# Point mutations in a minibinder against a pyridoxamine 5'-phosphate oxidase domain protein

The target was a bacterial pyridoxamine 5'-phosphate oxidase N-terminal domain-containing protein.

Target sequence: MAILTNEMKDMVANFQCFIGTVSKDGVQNIGPKRSTRVLDDETLIFNEGTGGTTYQNILDGSNVVIAVVNRDLPDGFRFIGKPEVQTSGEIYDKAAALSEKNGMRPPKAVVLIHIEEIHSLKPGPMAGKKIS

Starting binder sequence: PSEEEKKENLALAQELFKAVQAFQIKNGIFAGDPEEDKNFIEDAAKMADKGRLTRENLAALLKEEQGMTDKDVEKFYKYAPGLLDKILNN

The predicted pose of the binder on its target:
């Protein structure tokens, strides 16, 4: 069971998360997802607005890796997780309602990332290793 | 709003996006999909058409569609104060 610490939550809130996926043909993709945020202690979430490569790879069955780093400390984390796409339901409706309240179009979907492993990217003996 | 006002609001949204992109380049905020930028411009123009392009709604748009943290938004508002006076209705 992988549990987000307050330190990890602060990193996600203050730095861009880069999300890695892979196509059915094994082509890797990595890019930022601008709305990535903490849903709860075990789950990250992002809004999908465009339906681009990350989203299509997820629909095709890709797992997800997420990296976030702070070069100044330095510190960083790698999250390994399983995605869940929602286009309806309570979590989606809440995200869509907030978008509409703020004058934005609703997302095409929300993508939950159920975290299975957390790895440290901090220099030292645990670098690259699972810490949760 | 008239067709002329809609055209003016779209031009303001495009000008806003140019400032956002310049800020992102200066401050190391990365992008992965140009369709997100198209959505930002369209959403900002629609907010302006409805008189809803407020500081609060713009902050939400910058965070959701342009990858800004709360700190980034605060810094951006200091970066482009003249443009914000021109664009915001509140």
């Amino acid at each position: 069971m992988a549990i987000l610490t307050n330190e990890m939550k602060d990193m996600v809130a203050n730095f861009q998360c880069f999300i890695g996926t892979v196509s059915k043909d094994g082509v890797q993709n990595i890019g930022p997802k601008r709305s990535t945020r903490v849903l709860d202690d075990e789950t990250l979430i992002f809004n999908e607005g465009t339906g681009g490569t990350t989203y299509q790879n997820i629909l095709d069955g890709s797992n997800v890796v997420i990296a976030v780093v702070n070069r100044d400390l330095p510190d960083g984390f790698r999250f390994i997780g399983k995605p869940e796409v929602q286009t309806s339901g309570e979590i989606y409706d809440k995200a869509a309602a907030l978008s509409e309240k703020n004058g934005m179009r609703p997302p095409k979907a929300v993508v939950l990332i159920h975290i299975e492993e957390i790895h440290s990217l901090k220099p030292g003996p645990m670098a690259g290793k699972k810490i949760s | 709003p008239s067709e002329e006002e809609k055209k003016e609001n779209l031009a303001l949204a495009q000008e806003l996006f140019k400032a956002v992109q310049a800020f992102q380049i200066k401050n190391g905020i990365f992008a992965g999909d140009p369709e997100e930028d198209k959505n930002f411009i369209e959403d900002a123009a629609k907010m302006a058409d409805k008189g809803r392009l407020t500081r609060e709604n713009l902050a939400a748009l910058l965070k959701e569609e342009q990858g800004m943290t709360d700190k980034d938004v605060e810094k951006f508002y200091k970066y482009a104060p003249g443009l914000l006076d021109k664009i915001l209705n509140n």

All structures were predicted, and every change in binding was computed from them rather than measured.

## 1. Gly32Asp

The binder mutation Gly32Asp raised computed binding sharply. Gly32, in a loop, had only grazed target Pro32, whereas the aspartate side chain rested against it. No new salt bridge or hydrogen bond appeared, so the gain may have come from a small polar group fitting this site, or from a loop made less flexible by the removal of glycine. This variant became the parent.

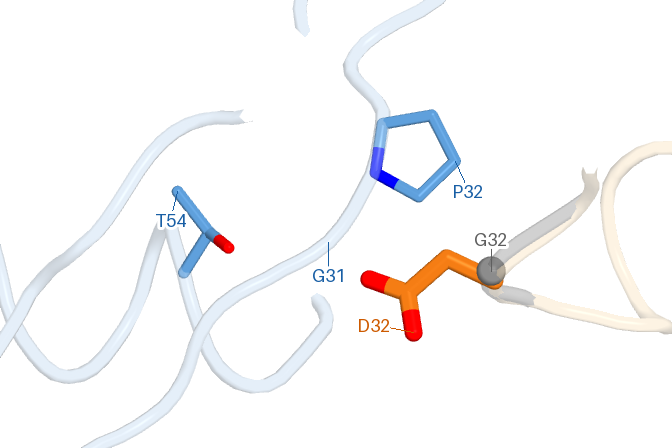
Gly32Asp near target Gly31, Pro32 and Thr54, with the old side chain in gray, the new one in orange and target residues in blue. Each close-up shows one of several predicted models, with close polar atoms joined by dashes; a bond that most other predictions lack is treated as absent in the text.

## 2. Glu36Gln

Glu36Gln, in the binder's second helix, was predicted to be harmless but brought no gain. The glutamate had formed a salt bridge with target Arg34; the similarly sized, neutral glutamine lay against target Arg34 and Thr50 instead. The charge pair appeared dispensable, perhaps because packing compensated for it. The parent was kept.

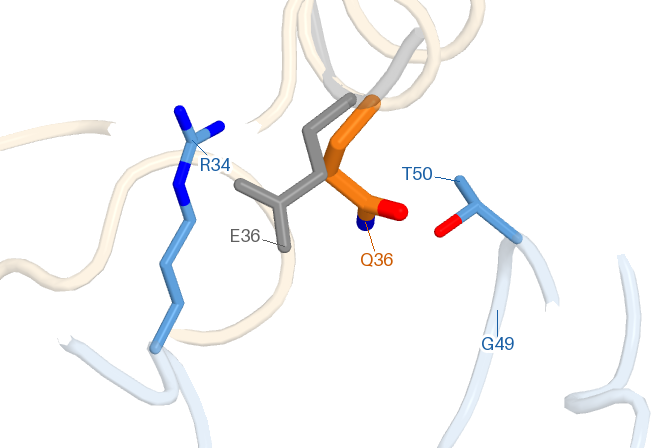
Glu36Gln with target Arg34, Gly49 and Thr50.

## 3. Met47Ser

Computed binding stayed about level with Met47Ser, also in the second helix, and the mutation was not retained. Methionine had covered target Gly103, which the short serine hardly reached, and binder Glu64 lost its hydrogen bond to target Asn47. The methionine therefore seemed to contribute little despite its size.

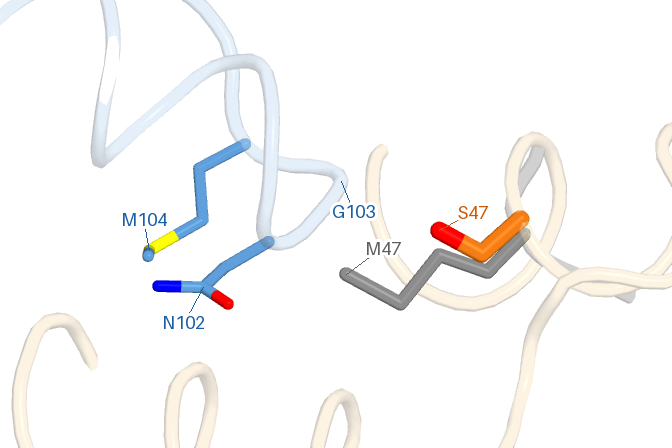
Met47Ser beside target Asn102, Gly103 and Met104.

## 4. Glu36Met

The Glu36Met variant was predicted to bind about as tightly as the parent, which remained in place. Methionine gave up the salt bridge to target Arg34 and lay along target Arg34, Gly49 and Thr50. As in step 2, a long uncharged side chain was apparently an adequate substitute for glutamate.

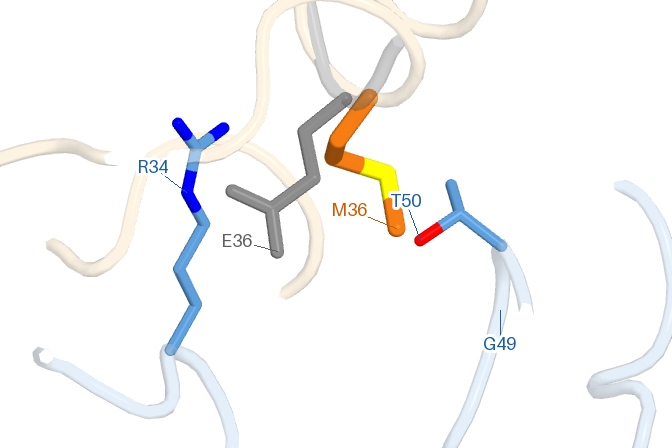
Glu36Met alongside target Arg34, Gly49 and Thr50.

## 5. Asp32Val

Asp32Val was predicted to be very harmful and was discarded. The loop aspartate had leaned on target Pro32, but valine made no lasting contact with the target. New packing elsewhere, of binder Glu36 against target Arg34 and Thr50 and of binder Thr69 against target Phe15, did not make up the difference. A branched, nonpolar residue may have suited the loop poorly.

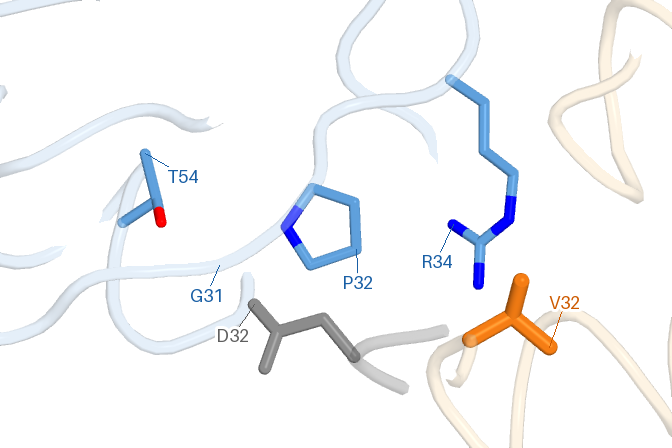
Asp32Val with target Gly31, Pro32, Arg34 and Thr54.

## 6. Asp32Leu

With Asp32Leu, computed binding again fell steeply. Leucine touched both Gly31 and Pro32 of the target, where aspartate had touched only Pro32, so contact alone could not explain the preference. Together with step 5, this suggested that the position needed aspartate's polarity or charge more than hydrophobic bulk. The parent kept Asp32.

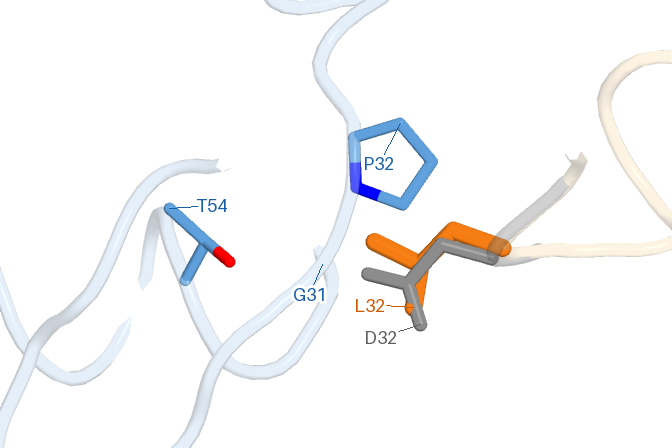
Asp32Leu near target Gly31, Pro32 and Thr54.

## 7. Met47Ile

Met47Ile was predicted to be helpful and was carried forward. Both side chains sat against target Gly103, and the gain came despite the loss of a hydrogen bond from binder Arg52 to the backbone of target Lys101. Glycine leaves its backbone exposed, and compact isoleucine may have covered that surface better than flexible methionine or small serine, although the contacts did not establish this.

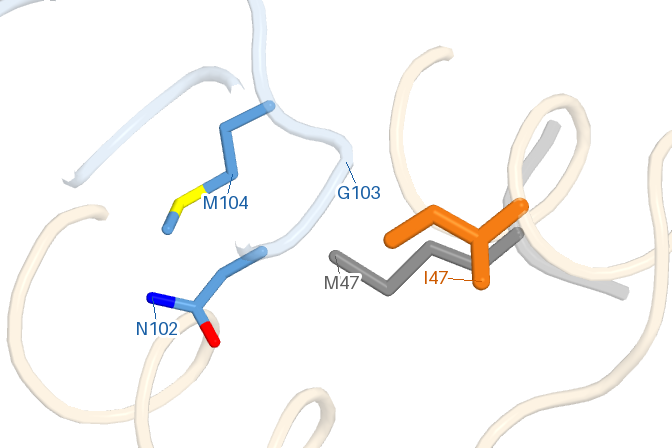
Met47Ile with target Asn102, Gly103 and Met104.

## 8. Leu61Ile

In the binder's third helix, Leu61Ile made no appreciable difference to computed binding. Either isomer met target Met104, preserving a hydrophobic pairing. Binder Asp43 lost its hydrogen bond to the backbone of target Arg105 at no evident cost. The parent was unchanged.

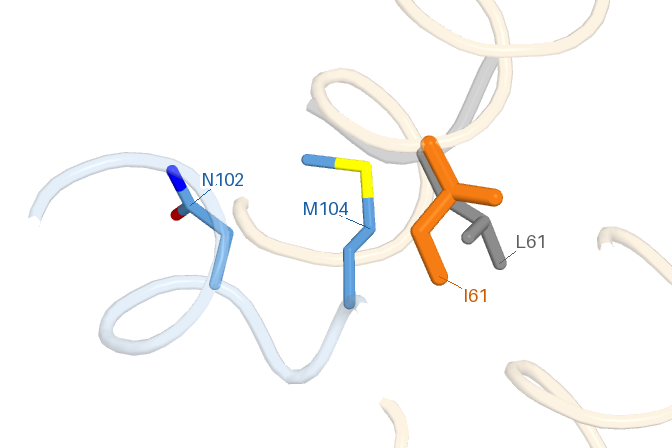
Leu61Ile beside target Asn102 and Met104.

## 9. Asp32Val

Asp32Val, now made in the parent carrying Ile47, was predicted to bind far more weakly and was dropped. Here aspartate contacted target Gly31 and Pro32, while valine kept only Pro32. The penalty thus appeared whether or not valine reached the target, consistent with a preference for a small polar residue in this loop.

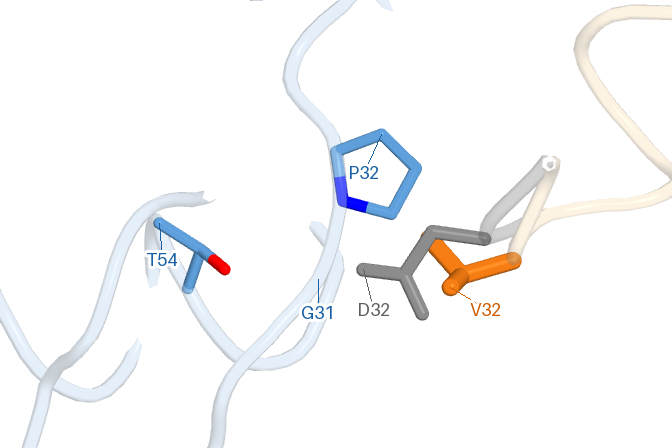
Asp32Val next to target Gly31, Pro32 and Thr54.

## 10. Thr69Ser

The binder loop mutation Thr69Ser was predicted to be neutral and was not adopted. Serine maintained the contact with target Asn14, suggesting that threonine's extra methyl group mattered little. Elsewhere, binder Lys46 came close to target Arg105, another positive charge, without a net penalty.

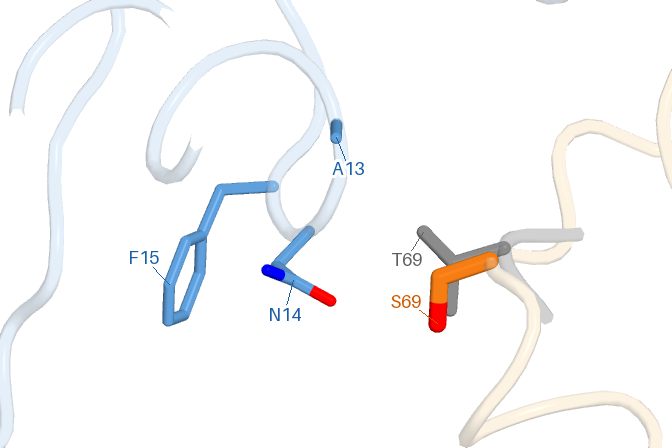
Thr69Ser with target Ala13, Asn14 and Phe15.

## 11. Asp43Glu

Computed binding went down sharply with Asp43Glu, in the second helix, so the parent kept aspartate. Both acids packed against target Met104 and Arg105, formed a salt bridge with Arg105 and accepted a hydrogen bond from its backbone. These contacts did not explain the loss. Binder Glu65 did lose contact with target Met104, hinting that the extra methylene group displaced nearby parts of the interface.

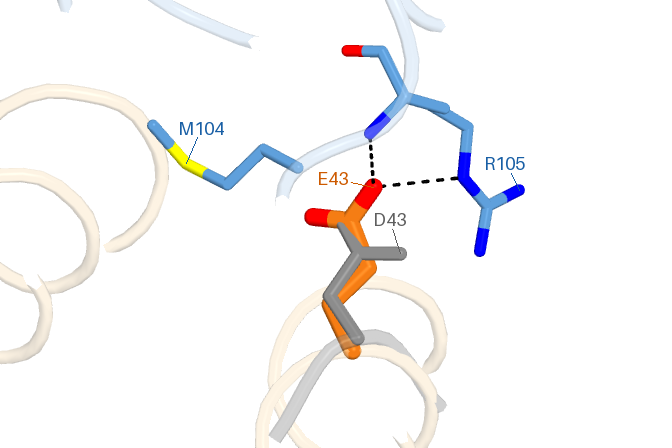
Asp43Glu beside target Met104 and Arg105.

## 12. Glu36Asp

Glu36Asp was predicted to be strongly harmful and was set aside. The shorter acid kept the salt bridge to target Arg34 and also pressed against that residue, but binder Asp37 lost its own bridge to it. Binder Asp32 lost contact with target Gly31, binder Asp43 lost its hydrogen bond to the target Arg105 backbone, and binder Lys46 approached that arginine. Since glutamine and methionine were tolerated, reach probably mattered more than charge at position 36.

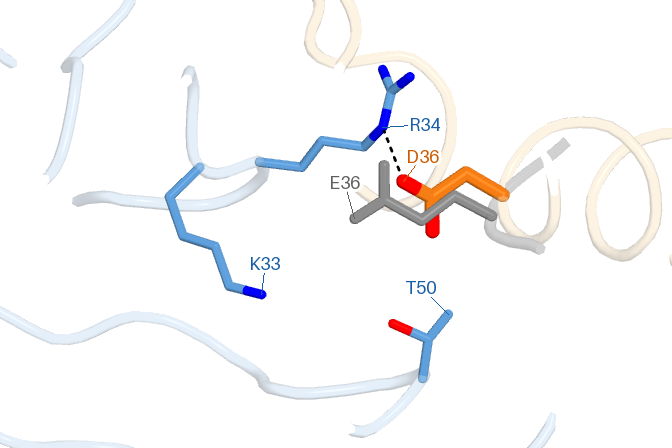
Glu36Asp near target Lys33, Arg34 and Thr50.

## 13. Asn57Arg

Asn57Arg, in the third helix, left computed binding essentially where it was. Arginine made fuller contact with target Asn102 than the glancing one asparagine had made, while binder Glu64 lost its hydrogen bond to target Asn47. These changes were either minor or offsetting, and the parent stood.

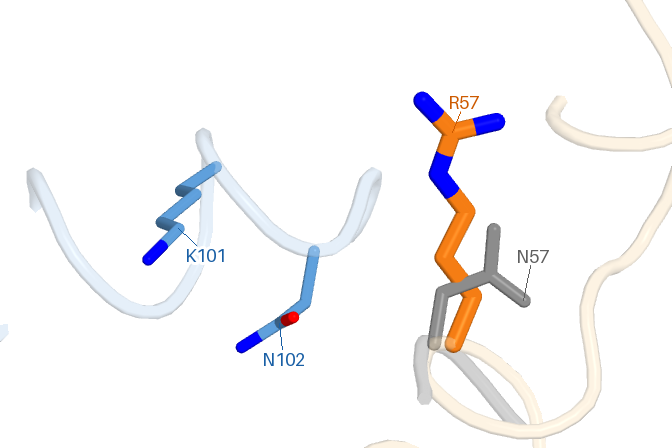
Asn57Arg with target Lys101 and Asn102.

## 14. Leu61Met

The Leu61Met variant was predicted to bind more tightly and became the parent. Methionine contacted target Met104, just as leucine and isoleucine had, so no new partner accounted for the gain. Its unbranched chain and polarizable sulfur may have fitted the target methionine more closely than either branched residue could.

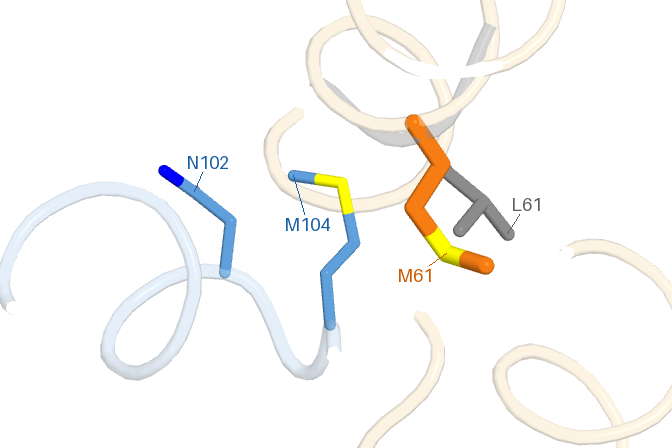
Leu61Met alongside target Asn102 and Met104.

## 15. Phe30Ser

Phe30Ser caused a large drop in computed binding and was rejected. In the parent, this loop phenylalanine lay against target Phe18 and made a hydrogen bond through its backbone to target Gln16. The serine variant could not be placed reliably on the target, so its contacts were unknown. The aromatic pairing, which serine cannot supply, may have anchored the loop.

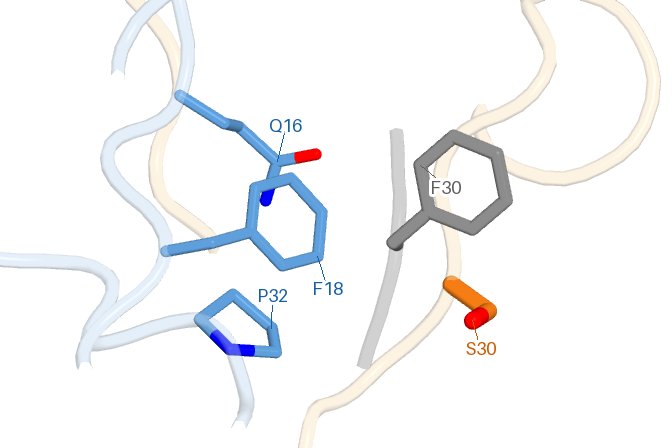
Phe30Ser overlaid on the parent's pose, with target Gln16, Phe18 and Pro32.

## 16. Asn39Met

Asn39Met, in the second helix, was predicted to be neither helpful nor harmful and was not kept. Methionine lost asparagine's hydrogen bond to target Arg105 but still lay against it and also reached target Gly49. Binder Asp43 lost its bond to the Arg105 backbone as well. The added packing may have balanced these polar losses.

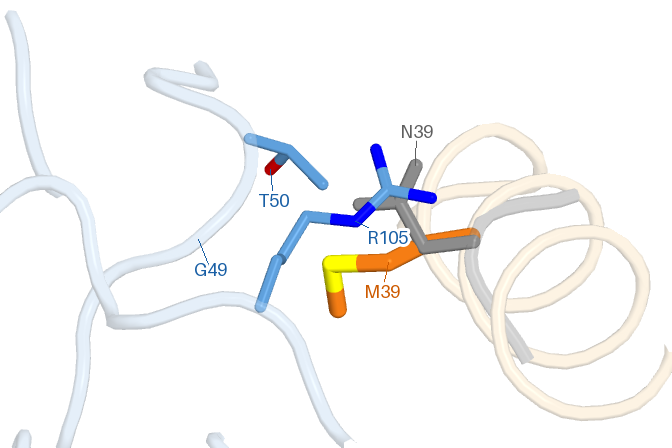
Asn39Met near target Gly49, Thr50 and Arg105.

## 17. Phe30Arg

With Phe30Arg, the design was predicted to bind much more weakly, and the parent was retained. Arginine lost the contacts with target Gln16 and Phe18 and put a positive charge near target Arg34. The loop appeared to shift: binder Ala31 gained contacts with target Phe18, Pro32 and Arg34, while binder Asp32 left target Gly31 and Pro32, and binder Asp33 lost its hydrogen bond to target Thr50. This again suggested an anchoring role for phenylalanine.

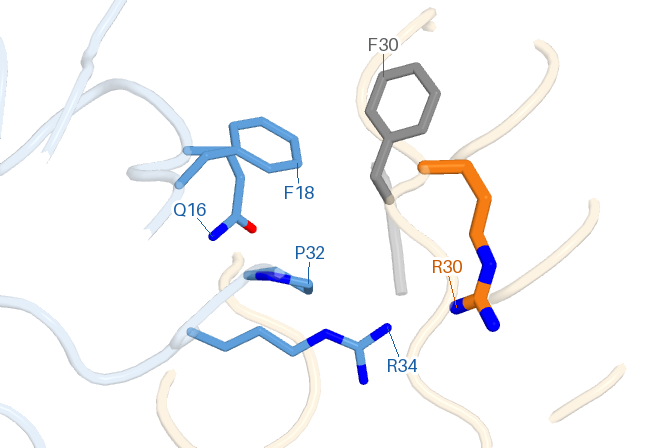
Phe30Arg with target Gln16, Phe18, Pro32 and Arg34.

## Final design and target preferences

The best design carried Gly32Asp, Met47Ile and Leu61Met. Its interface was modelled with confidence, and it was predicted to bind far more tightly than the starting binder.

Final binder sequence: PSEEEKKENLALAQELFKAVQAFQIKNGIFADDPEEDKNFIEDAAKIADKGRLTRENLAAMLKEEQGMTDKDVEKFYKYAPGLLDKILNN

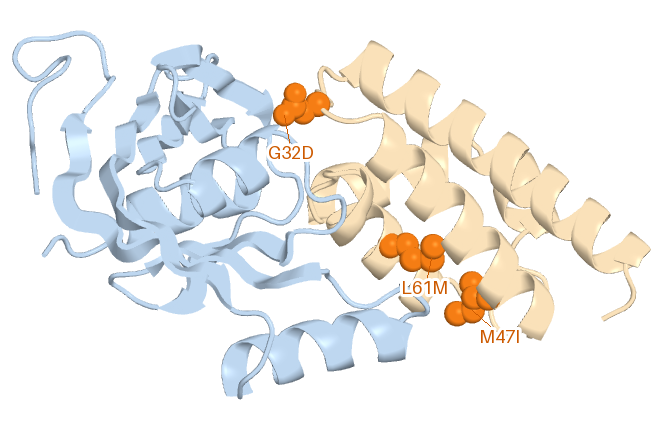
The final complex, with the target in pale blue, the binder in pale orange and side chains that differ from the start as orange spheres.

In the binder loop, the predictions favored an aromatic phenylalanine at position 30 against target Phe18 and a small acidic aspartate at 32 against target Gly31 and Pro32. On the helices they favored hydrophobic residues of particular shapes: isoleucine at 47 over target Gly103 and methionine at 61 against target Met104.

Target Arg34 was met by binder Glu36 and Asp37, and target Arg105 by binder Glu42 and Asp43. Length appeared important here: position 43 did better with the short acid, and position 36 with a longer side chain, charged or not. Binder positions 39, 57 and 69 each tolerated the one substitution tried.

The predictions argued against replacing binder Phe30 with a small or positively charged residue, placing branched hydrophobic residues at 32, and treating aspartate and glutamate as interchangeable at 36 or 43.